Researcher: The target is the flagellar protein FliT from Spirochaetia: MDRQIVMIDSAARSMQEMLLLPRDEALDIITRALLDELGDRNTRLENVLRSSKAEQTAFLRGVVGKVEASLRQKDEYDEDAVSRGIQKIMKIWHESWSLGTH

The starting nanobody, numbered sequentially rather than by an antibody scheme, is: QVQLQESGGGLVQAGGSLRLSCTASGRTLSRYAIGWFRQAPGKDREFVAAISRRGKKTDNAGSVKGRFTISRDNAKNTVYLQMNSLKPEDTAVYYCAAIRNFRVPSPENAKYWGQGTQVTVSS

Modelled complex:
């Protein structure tokens, strides 16, 4: 399975579980955050994947930060659930990213 | 942790009005979307109304639309349910609850519940 697909799927499942968010909305938020972070850095995902562990971690924090901002801007979600969902996404991505990077 | 407390229930004649309040201790209600639910004897707990965290969106069950209005005053850490044109079938224990998602206001998805307040509507 392509790593990008596994990352997006795992984050979407976390959002569905913690926030009761429909899958299509979860995918939209995550995909937009990913593309926006790549755009902010003027780079492509393959360049991030080949970068240092520190640079990859900074990229993941940037993406997760954008996901969090999008969720908190919406009036509909419990702030505690957002925090827990974001923590879970960051943990899963950090573990997956670290294990597959070399 | 959040402790929720309902108040304002009582006995009222059909056609009358009541205003329920839901207050919180431990944390501010502004962190949560809030729902009102009710349970009549022998029935399952059912959705009545919900309000988003900042109060920008509200939703009502069809059976109470146009009669009940949910509102919130976050400065007073309180959510209200104004019940007008009450009918005997509105008789139930009314609960407020913190819900994870304003758009999914089912009892299974609520995090914190109040103990409930009885509303009895006589004809």
């Amino acid at each position: 399975m392509d790593r990008q697909i596994v990352m997006i799927d795992s984050a979407a499942r976390s959002m569905q579980e913690m926030l009761l968010l429909p899958r299509d909305e979860a995918l939209d938020i995550i995909t937009r955050a990913l593309l926006d972070e790549l755009g902010d850095r003027n780079t492509r995902l393959e360049n991030v994947l080949r970068s240092s562990k520190a640079e990859q971690t900074a990229f993941l924090r940037g993406v997760v930060g954008k996901v969090e901002a999008s969720l908190r801007q919406k009036d509909e979600y419990d702030e505690d659930a957002v925090s827990r969902g974001i923590q879970k996404i960051m943990k899963i991505w950090h573990e997956s990213w670290s294990l597959g990077t070399h | 942790q959040v402790q929720l407390q309902e108040s304002g229930g009582g006995l009222v004649q059909a056609g009358g009005s009541l205003r329920l309040s839901c207050t919180a201790s431990g944390r501010t209600l502004s962190r949560y979307a809030i729902g009102w639910f009710r349970q009549a004897p022998g029935k399952d707990r059912e959705f009545v109304a919900a309000i988003s965290r900042r109060g920008k969106k509200t939703d009502n069950a069809g059976s109470v639309k146009g009669r009940f209005t949910i509102s919130r005053d976050n400065a007073k850490n309180t959510v209200y349910l104004q019940m007008n044109s009450l009918k005997p079938e509105d008789t139930a224990v009314y609960y407020c609850a913190a819900i994870r998602n304003f758009r999914v206001p089912s009892p299974e998805n609520a995090k914190y519940w109040g103990q409930g307040t009885q509303v009895t509507v006589s004809s």

Modeller: Every structure and binding outcome discussed here is computed, not measured.

Researcher: The binder's Arg54, in CDR2, forms a salt bridge with target Asp75 and hydrogen-bonds to target Arg72's backbone. Does arginine 54 to serine make this binder stickier?

Modeller: No, it is predicted to be about equally sticky, so the starting design remains the reference. The long side chain may be dispensable, though this candidate's pose is uncertain.

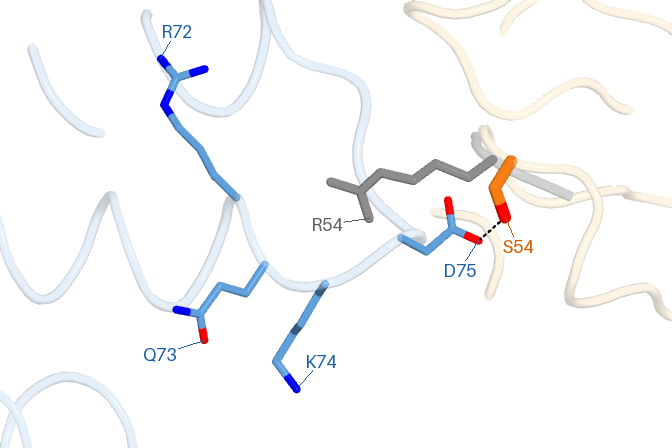
Arginine 54 to serine near target Arg72 and Asp75, with the old side chain gray, the new one orange and target residues blue. Only one of the repeated predictions is pictured each time, with dashes for its possible hydrogen bonds; the description keeps to bonds found in a majority of the models.

Researcher: In CDR1, Tyr32 rests against target Asp78 and hydrogen-bonds to target Asp80. Would I regret ordering tyrosine 32 to aspartate?

Modeller: Probably; predicted binding gets worse. No reliable pose emerges, but a carboxylate would plausibly be repelled by those aspartates.

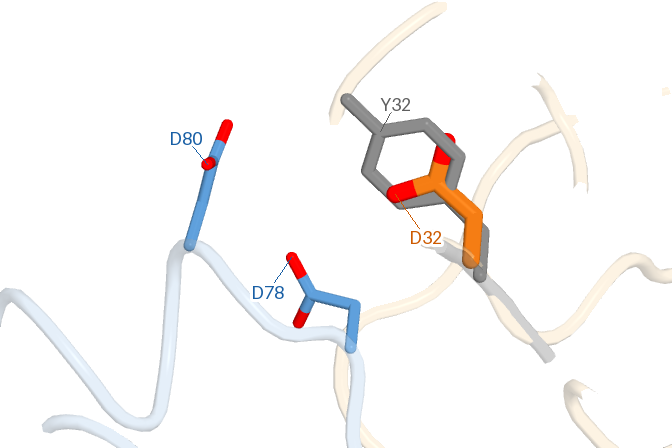
Tyrosine 32 to aspartate, with target Asp78 and Asp80.

Researcher: Asn109, in CDR3, touches target Leu20. Which way does asparagine 109 to leucine shift affinity?

Modeller: Neither way; predicted affinity is essentially unchanged. Leucine still touches Leu20. Binder Arg100 gains contact with target Ala81 while binder Lys111 stops packing against target Asp78, perhaps an even trade.

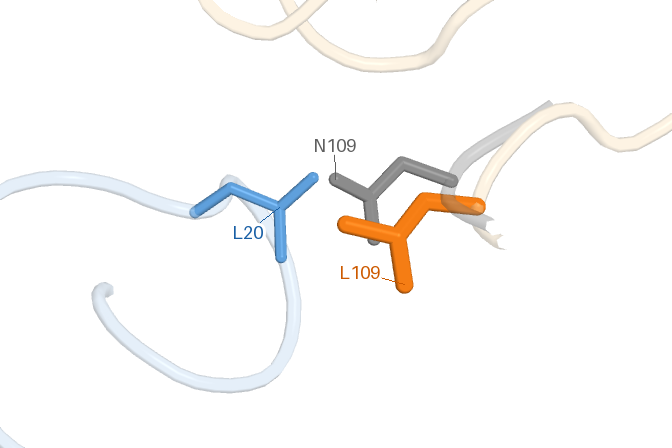
Asparagine 109 to leucine, with target Leu20.

Researcher: Phe102, in CDR3, lies against target Glu76, and their backbones hydrogen-bond. Where does phenylalanine 102 to serine stand?

Modeller: Behind the reference in predicted binding, and without a dependable pose. Serine can make the same backbone bond, so the ring probably contributes packing or loop support.

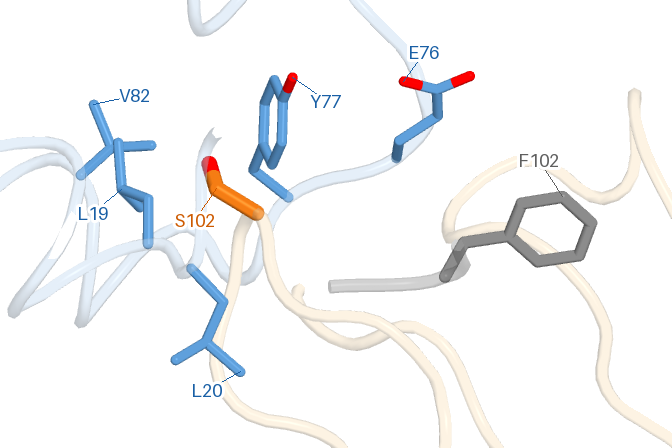
Phenylalanine 102 to serine, overlaid on the reference pose, with target Leu19, Glu76 and Tyr77.

Researcher: CDR3's Arg100 touches target Leu20 and hydrogen-bonds to the backbones of target Glu17 and Asp78. What happens with arginine 100 to lysine?

Modeller: Binding is expected to deteriorate. The new contacts are uncertain, but lysine keeps the charge, suggesting that arginine's reach or its flat, hydrogen-bonding guanidinium group matters.

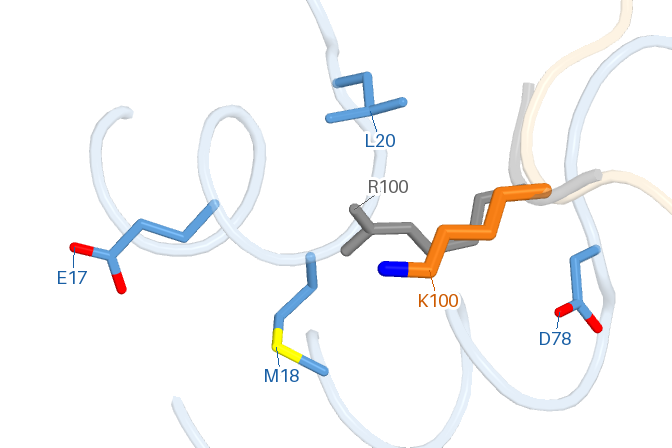
Arginine 100 to lysine, with target Glu17, Leu20 and Asp78.

Researcher: CDR1's Arg31 forms salt bridges with target Glu79 and Asp80, plus a backbone bond with Glu79. Is arginine 31 to asparagine neutral for binding?

Modeller: No, it is predicted to be detrimental. The pose is unresolved, but a short, uncharged amide cannot replace those salt bridges, which likely explains the loss.

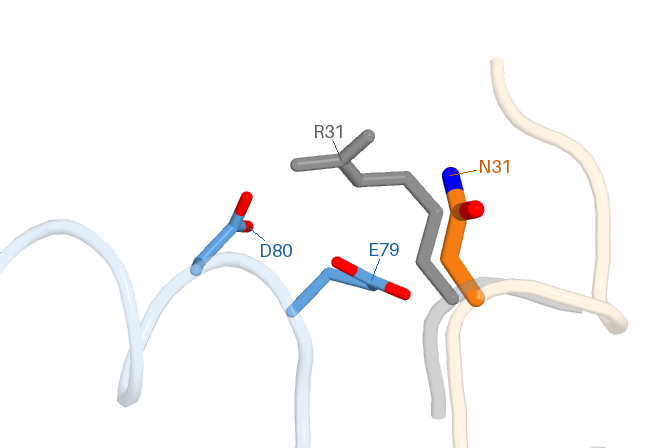
Arginine 31 to asparagine, with target Glu79 and Asp80.

Researcher: Ile99, in CDR3, only grazes target Asp78. Does isoleucine 99 to aspartate make the binder stickier?

Modeller: No, less sticky in the prediction, with no trustworthy pose. That marginal contact explains little; isoleucine may support the loop's shape, and a negative charge near Asp78 may also hurt.

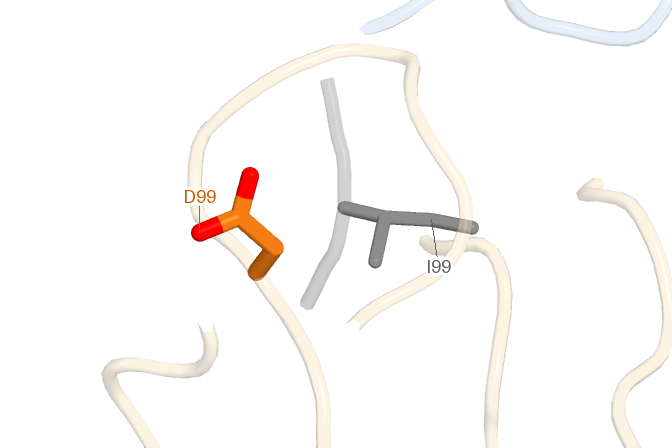
Isoleucine 99 to aspartate, with no target residue close enough to draw.

Researcher: CDR2's Arg53 hydrogen-bonds to the target backbone at Arg72, Lys74, Asp75 and Tyr77, and forms a salt bridge with target Glu79. Is arginine 53 to histidine an order I'd regret?

Modeller: Probably; modelled binding weakens. Its placement is unclear, but a rigid, polar, mostly uncharged ring may give up arginine's interactions without fitting well enough to compensate.

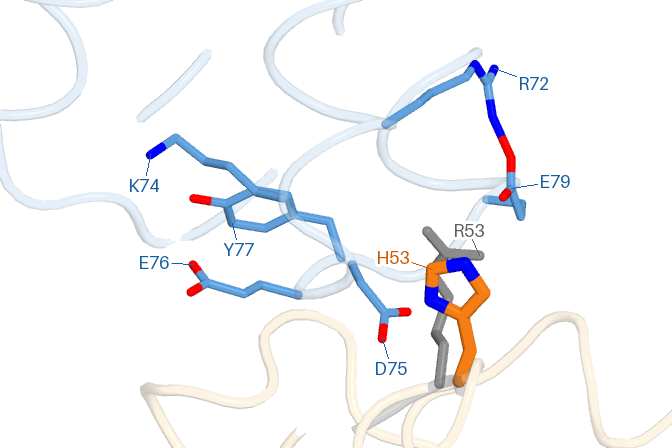
Arginine 53 to histidine, with target Arg72, Lys74, Asp75, Tyr77 and Glu79.

Researcher: CDR3's Asn101 hydrogen-bonds to the backbones of target Leu19 and Leu20 and contacts target Tyr77. Predict how asparagine 101 to aspartate shifts affinity.

Modeller: Downward; affinity is expected to drop. The geometry is uncertain, but aspartate, though similar in size, lacks the amide that can donate hydrogen bonds to backbone carbonyls, a likely cause.

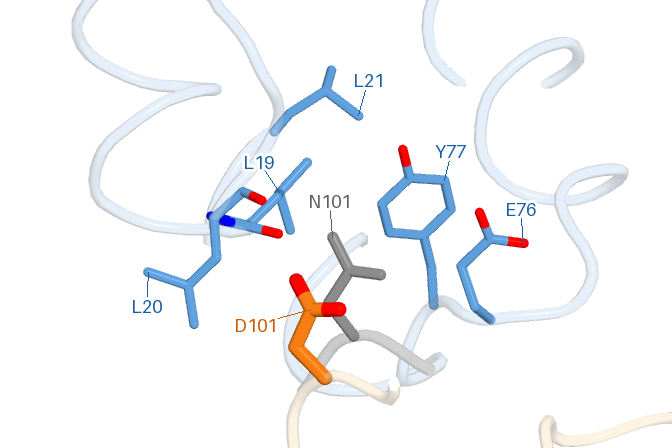
Asparagine 101 to aspartate, with target Leu19, Leu20 and Tyr77.

Researcher: Back at binder Ile99, with its faint contact to target Asp78, where does isoleucine 99 to phenylalanine stand?

Modeller: Behind the reference in computed binding. Without a settled pose, I can only infer that hydrophobicity is insufficient and isoleucine's compact, branched shape matters.

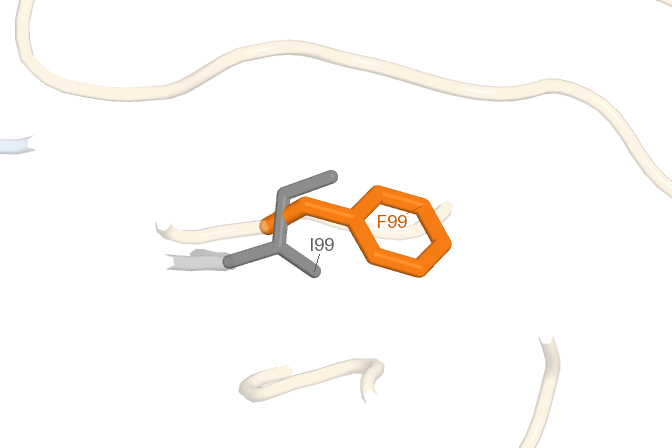
Isoleucine 99 to phenylalanine, with no target residue near enough to show.

Researcher: What happens with arginine 53 to leucine, replacing the binder side chain that bonds to the target's backbone and Glu79?

Modeller: Predicted binding improves greatly, and this candidate becomes the reference. Leu53 keeps the backbone bond with target Asp75 and nestles against target Asp75, Glu76, Tyr77 and Glu79. Binder Lys57 gains a hydrogen bond to target Lys74's backbone, while binder Lys56 loses its bond to Asp75. Snug nonpolar packing, which histidine presumably cannot match, seems to outweigh the lost polar contacts.

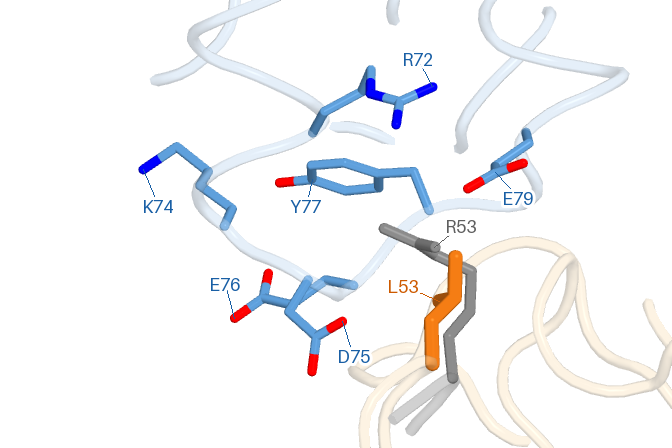
Arginine 53 to leucine, with target Asp75, Glu76, Tyr77 and Glu79.

Researcher: CDR2's Ser52 touches and hydrogen-bonds to target Asp75. Is serine 52 to threonine a neutral mutation?

Modeller: Yes, it is predicted to be neutral, and it is not kept. Threonine preserves the hydrogen bond and adds contact with target Glu76, perhaps offset by binder Lys57 losing its bond to target Lys74.

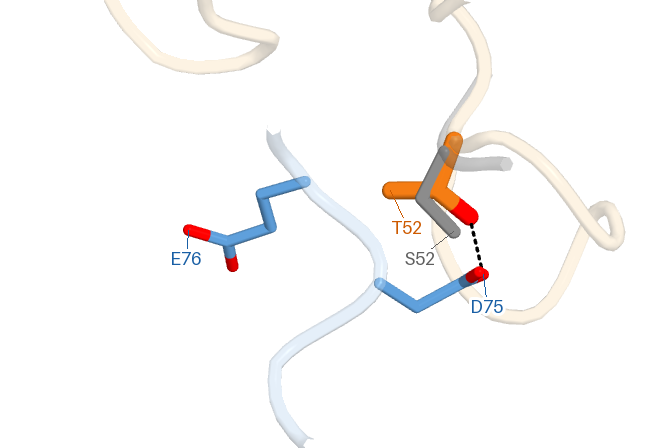
Serine 52 to threonine, with target Asp75 and Glu76.

Researcher: Binder Arg100 links target Glu17 and Leu20 with target Asp78. Does arginine 100 to glycine make the binder stickier?

Modeller: No, it is predicted to be far less sticky, with no convincing pose. Glycine removes the side chain and may loosen CDR3. As with lysine, this suggests a specific need for arginine.

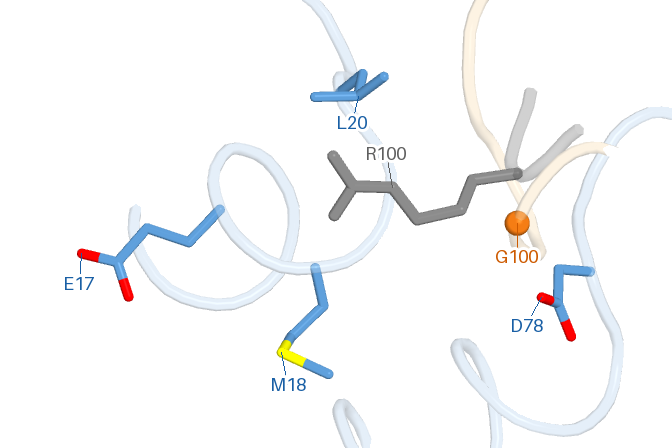
Arginine 100 to glycine, overlaid on the reference pose, with target Glu17, Leu20 and Asp78.

Researcher: Binder Ile99 just brushes the target's negatively charged Asp78. Would I regret ordering isoleucine 99 to lysine?

Modeller: Probably; computed binding gets much worse, and the contacts cannot be assigned. Acidic, aromatic and basic replacements all lose, pointing to a structural role for isoleucine that charge pairing cannot replace.

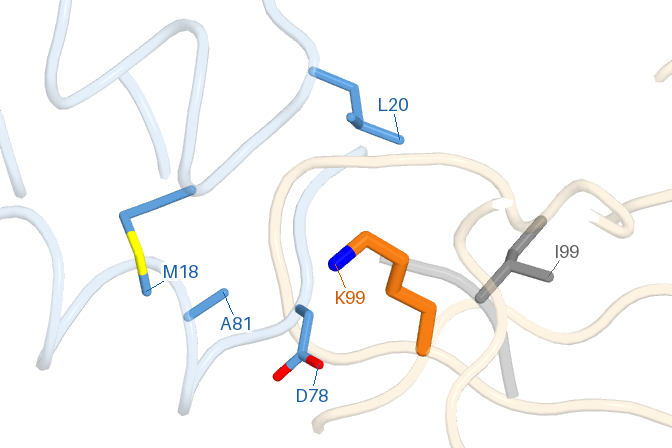
Isoleucine 99 to lysine, overlaid on the reference pose, with target Met18, Leu20, Asp78 and Ala81.

Researcher: Binder Arg54 still bonds to target Arg72 and Asp75. With Leu53 now beside it, which way does arginine 54 to serine shift affinity?

Modeller: Upward; predicted affinity rises, making this the reference. Ser54 gives up the salt bridge and the Arg72 bond, but hydrogen-bonds to Asp75 through both backbone and hydroxyl. Binder Leu53's backbone now bonds to Asp75's side chain instead of its backbone. The same mutation is neutral beside Arg53, so leucine may seat the loop where a short donor fits better.

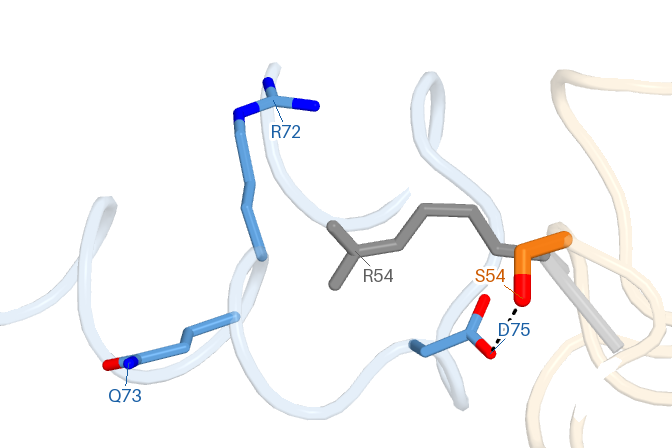
Arginine 54 to serine, with target Arg72, Gln73 and Asp75.

Researcher: Binder Asn101 now bonds to target Leu19's backbone and touches target Tyr77. Where does asparagine 101 to tryptophan stand?

Modeller: Far behind the reference in predicted binding. No pose is reliable, but the bulky indole probably crowds a site suited to a small amide.

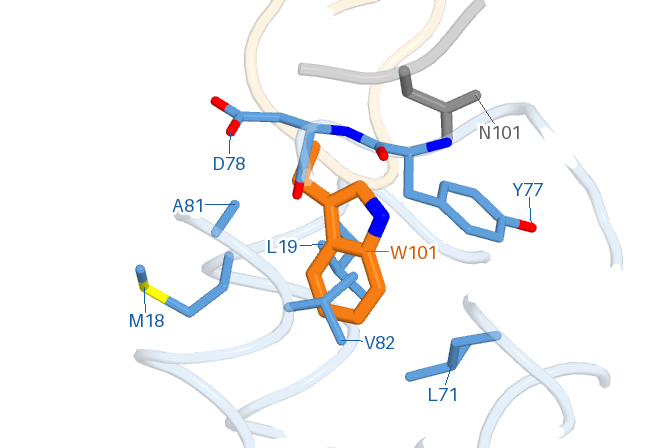
Asparagine 101 to tryptophan, overlaid on the reference pose, with target Met18, Leu19 and Tyr77.

Researcher: CDR1's Ala33 scarcely reaches target Glu76. What happens when the binder carries alanine 33 to proline?

Modeller: Binding is predicted to improve, and the mutation is kept. Pro33 sits against target Tyr77 and Asp78, and binder Lys111 regains a salt bridge with target Asp80. The ring probably fills spare room and may stiffen CDR1.

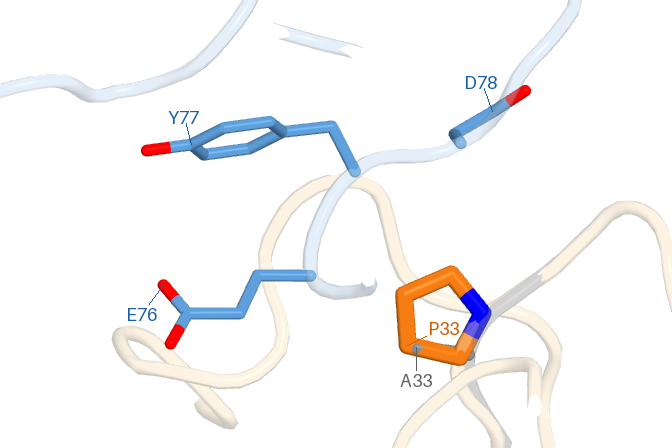
Alanine 33 to proline, with target Glu76, Tyr77 and Asp78.

Researcher: Which candidate is best overall?

Modeller: The one combining alanine 33 to proline, arginine 53 to leucine and arginine 54 to serine. It is predicted to bind far better than the start, with a confidently modelled interface: QVQLQESGGGLVQAGGSLRLSCTASGRTLSRYPIGWFRQAPGKDREFVAAISLSGKKTDNAGSVKGRFTISRDNAKNTVYLQMNSLKPEDTAVYYCAAIRNFRVPSPENAKYWGQGTQVTVSS

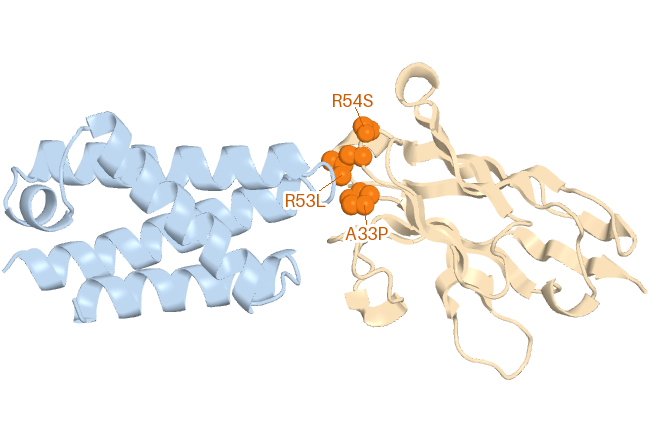
The final complex, with the target pale blue, the binder pale orange and the mutated side chains as orange spheres.

Researcher: What does this target want from a binder?

Modeller: The predictions favor gripping the target's acidic stretch from Asp75 to Asp80 while reaching across to its Glu17, Leu19 and Leu20. On the binder, that means compact nonpolar side chains at 33 and 53, small hydroxyls at 52 and 54, and Arg31 and Tyr32 facing the carboxylates. In CDR3, they favor keeping branched Ile99, aromatic Phe102, and the hydrogen-bond donors Arg100 and Asn101.

They disfavor aspartate at binder positions 32, 99 and 101, bulky rings at 99 and 101, histidine at 53, and shorter side chains at 31, 100 and 102. Positive charge is not automatically helpful against this acidic surface: lysine loses at 99 and 100, and at 53 and 54 a close fit appears to be worth more than salt bridges.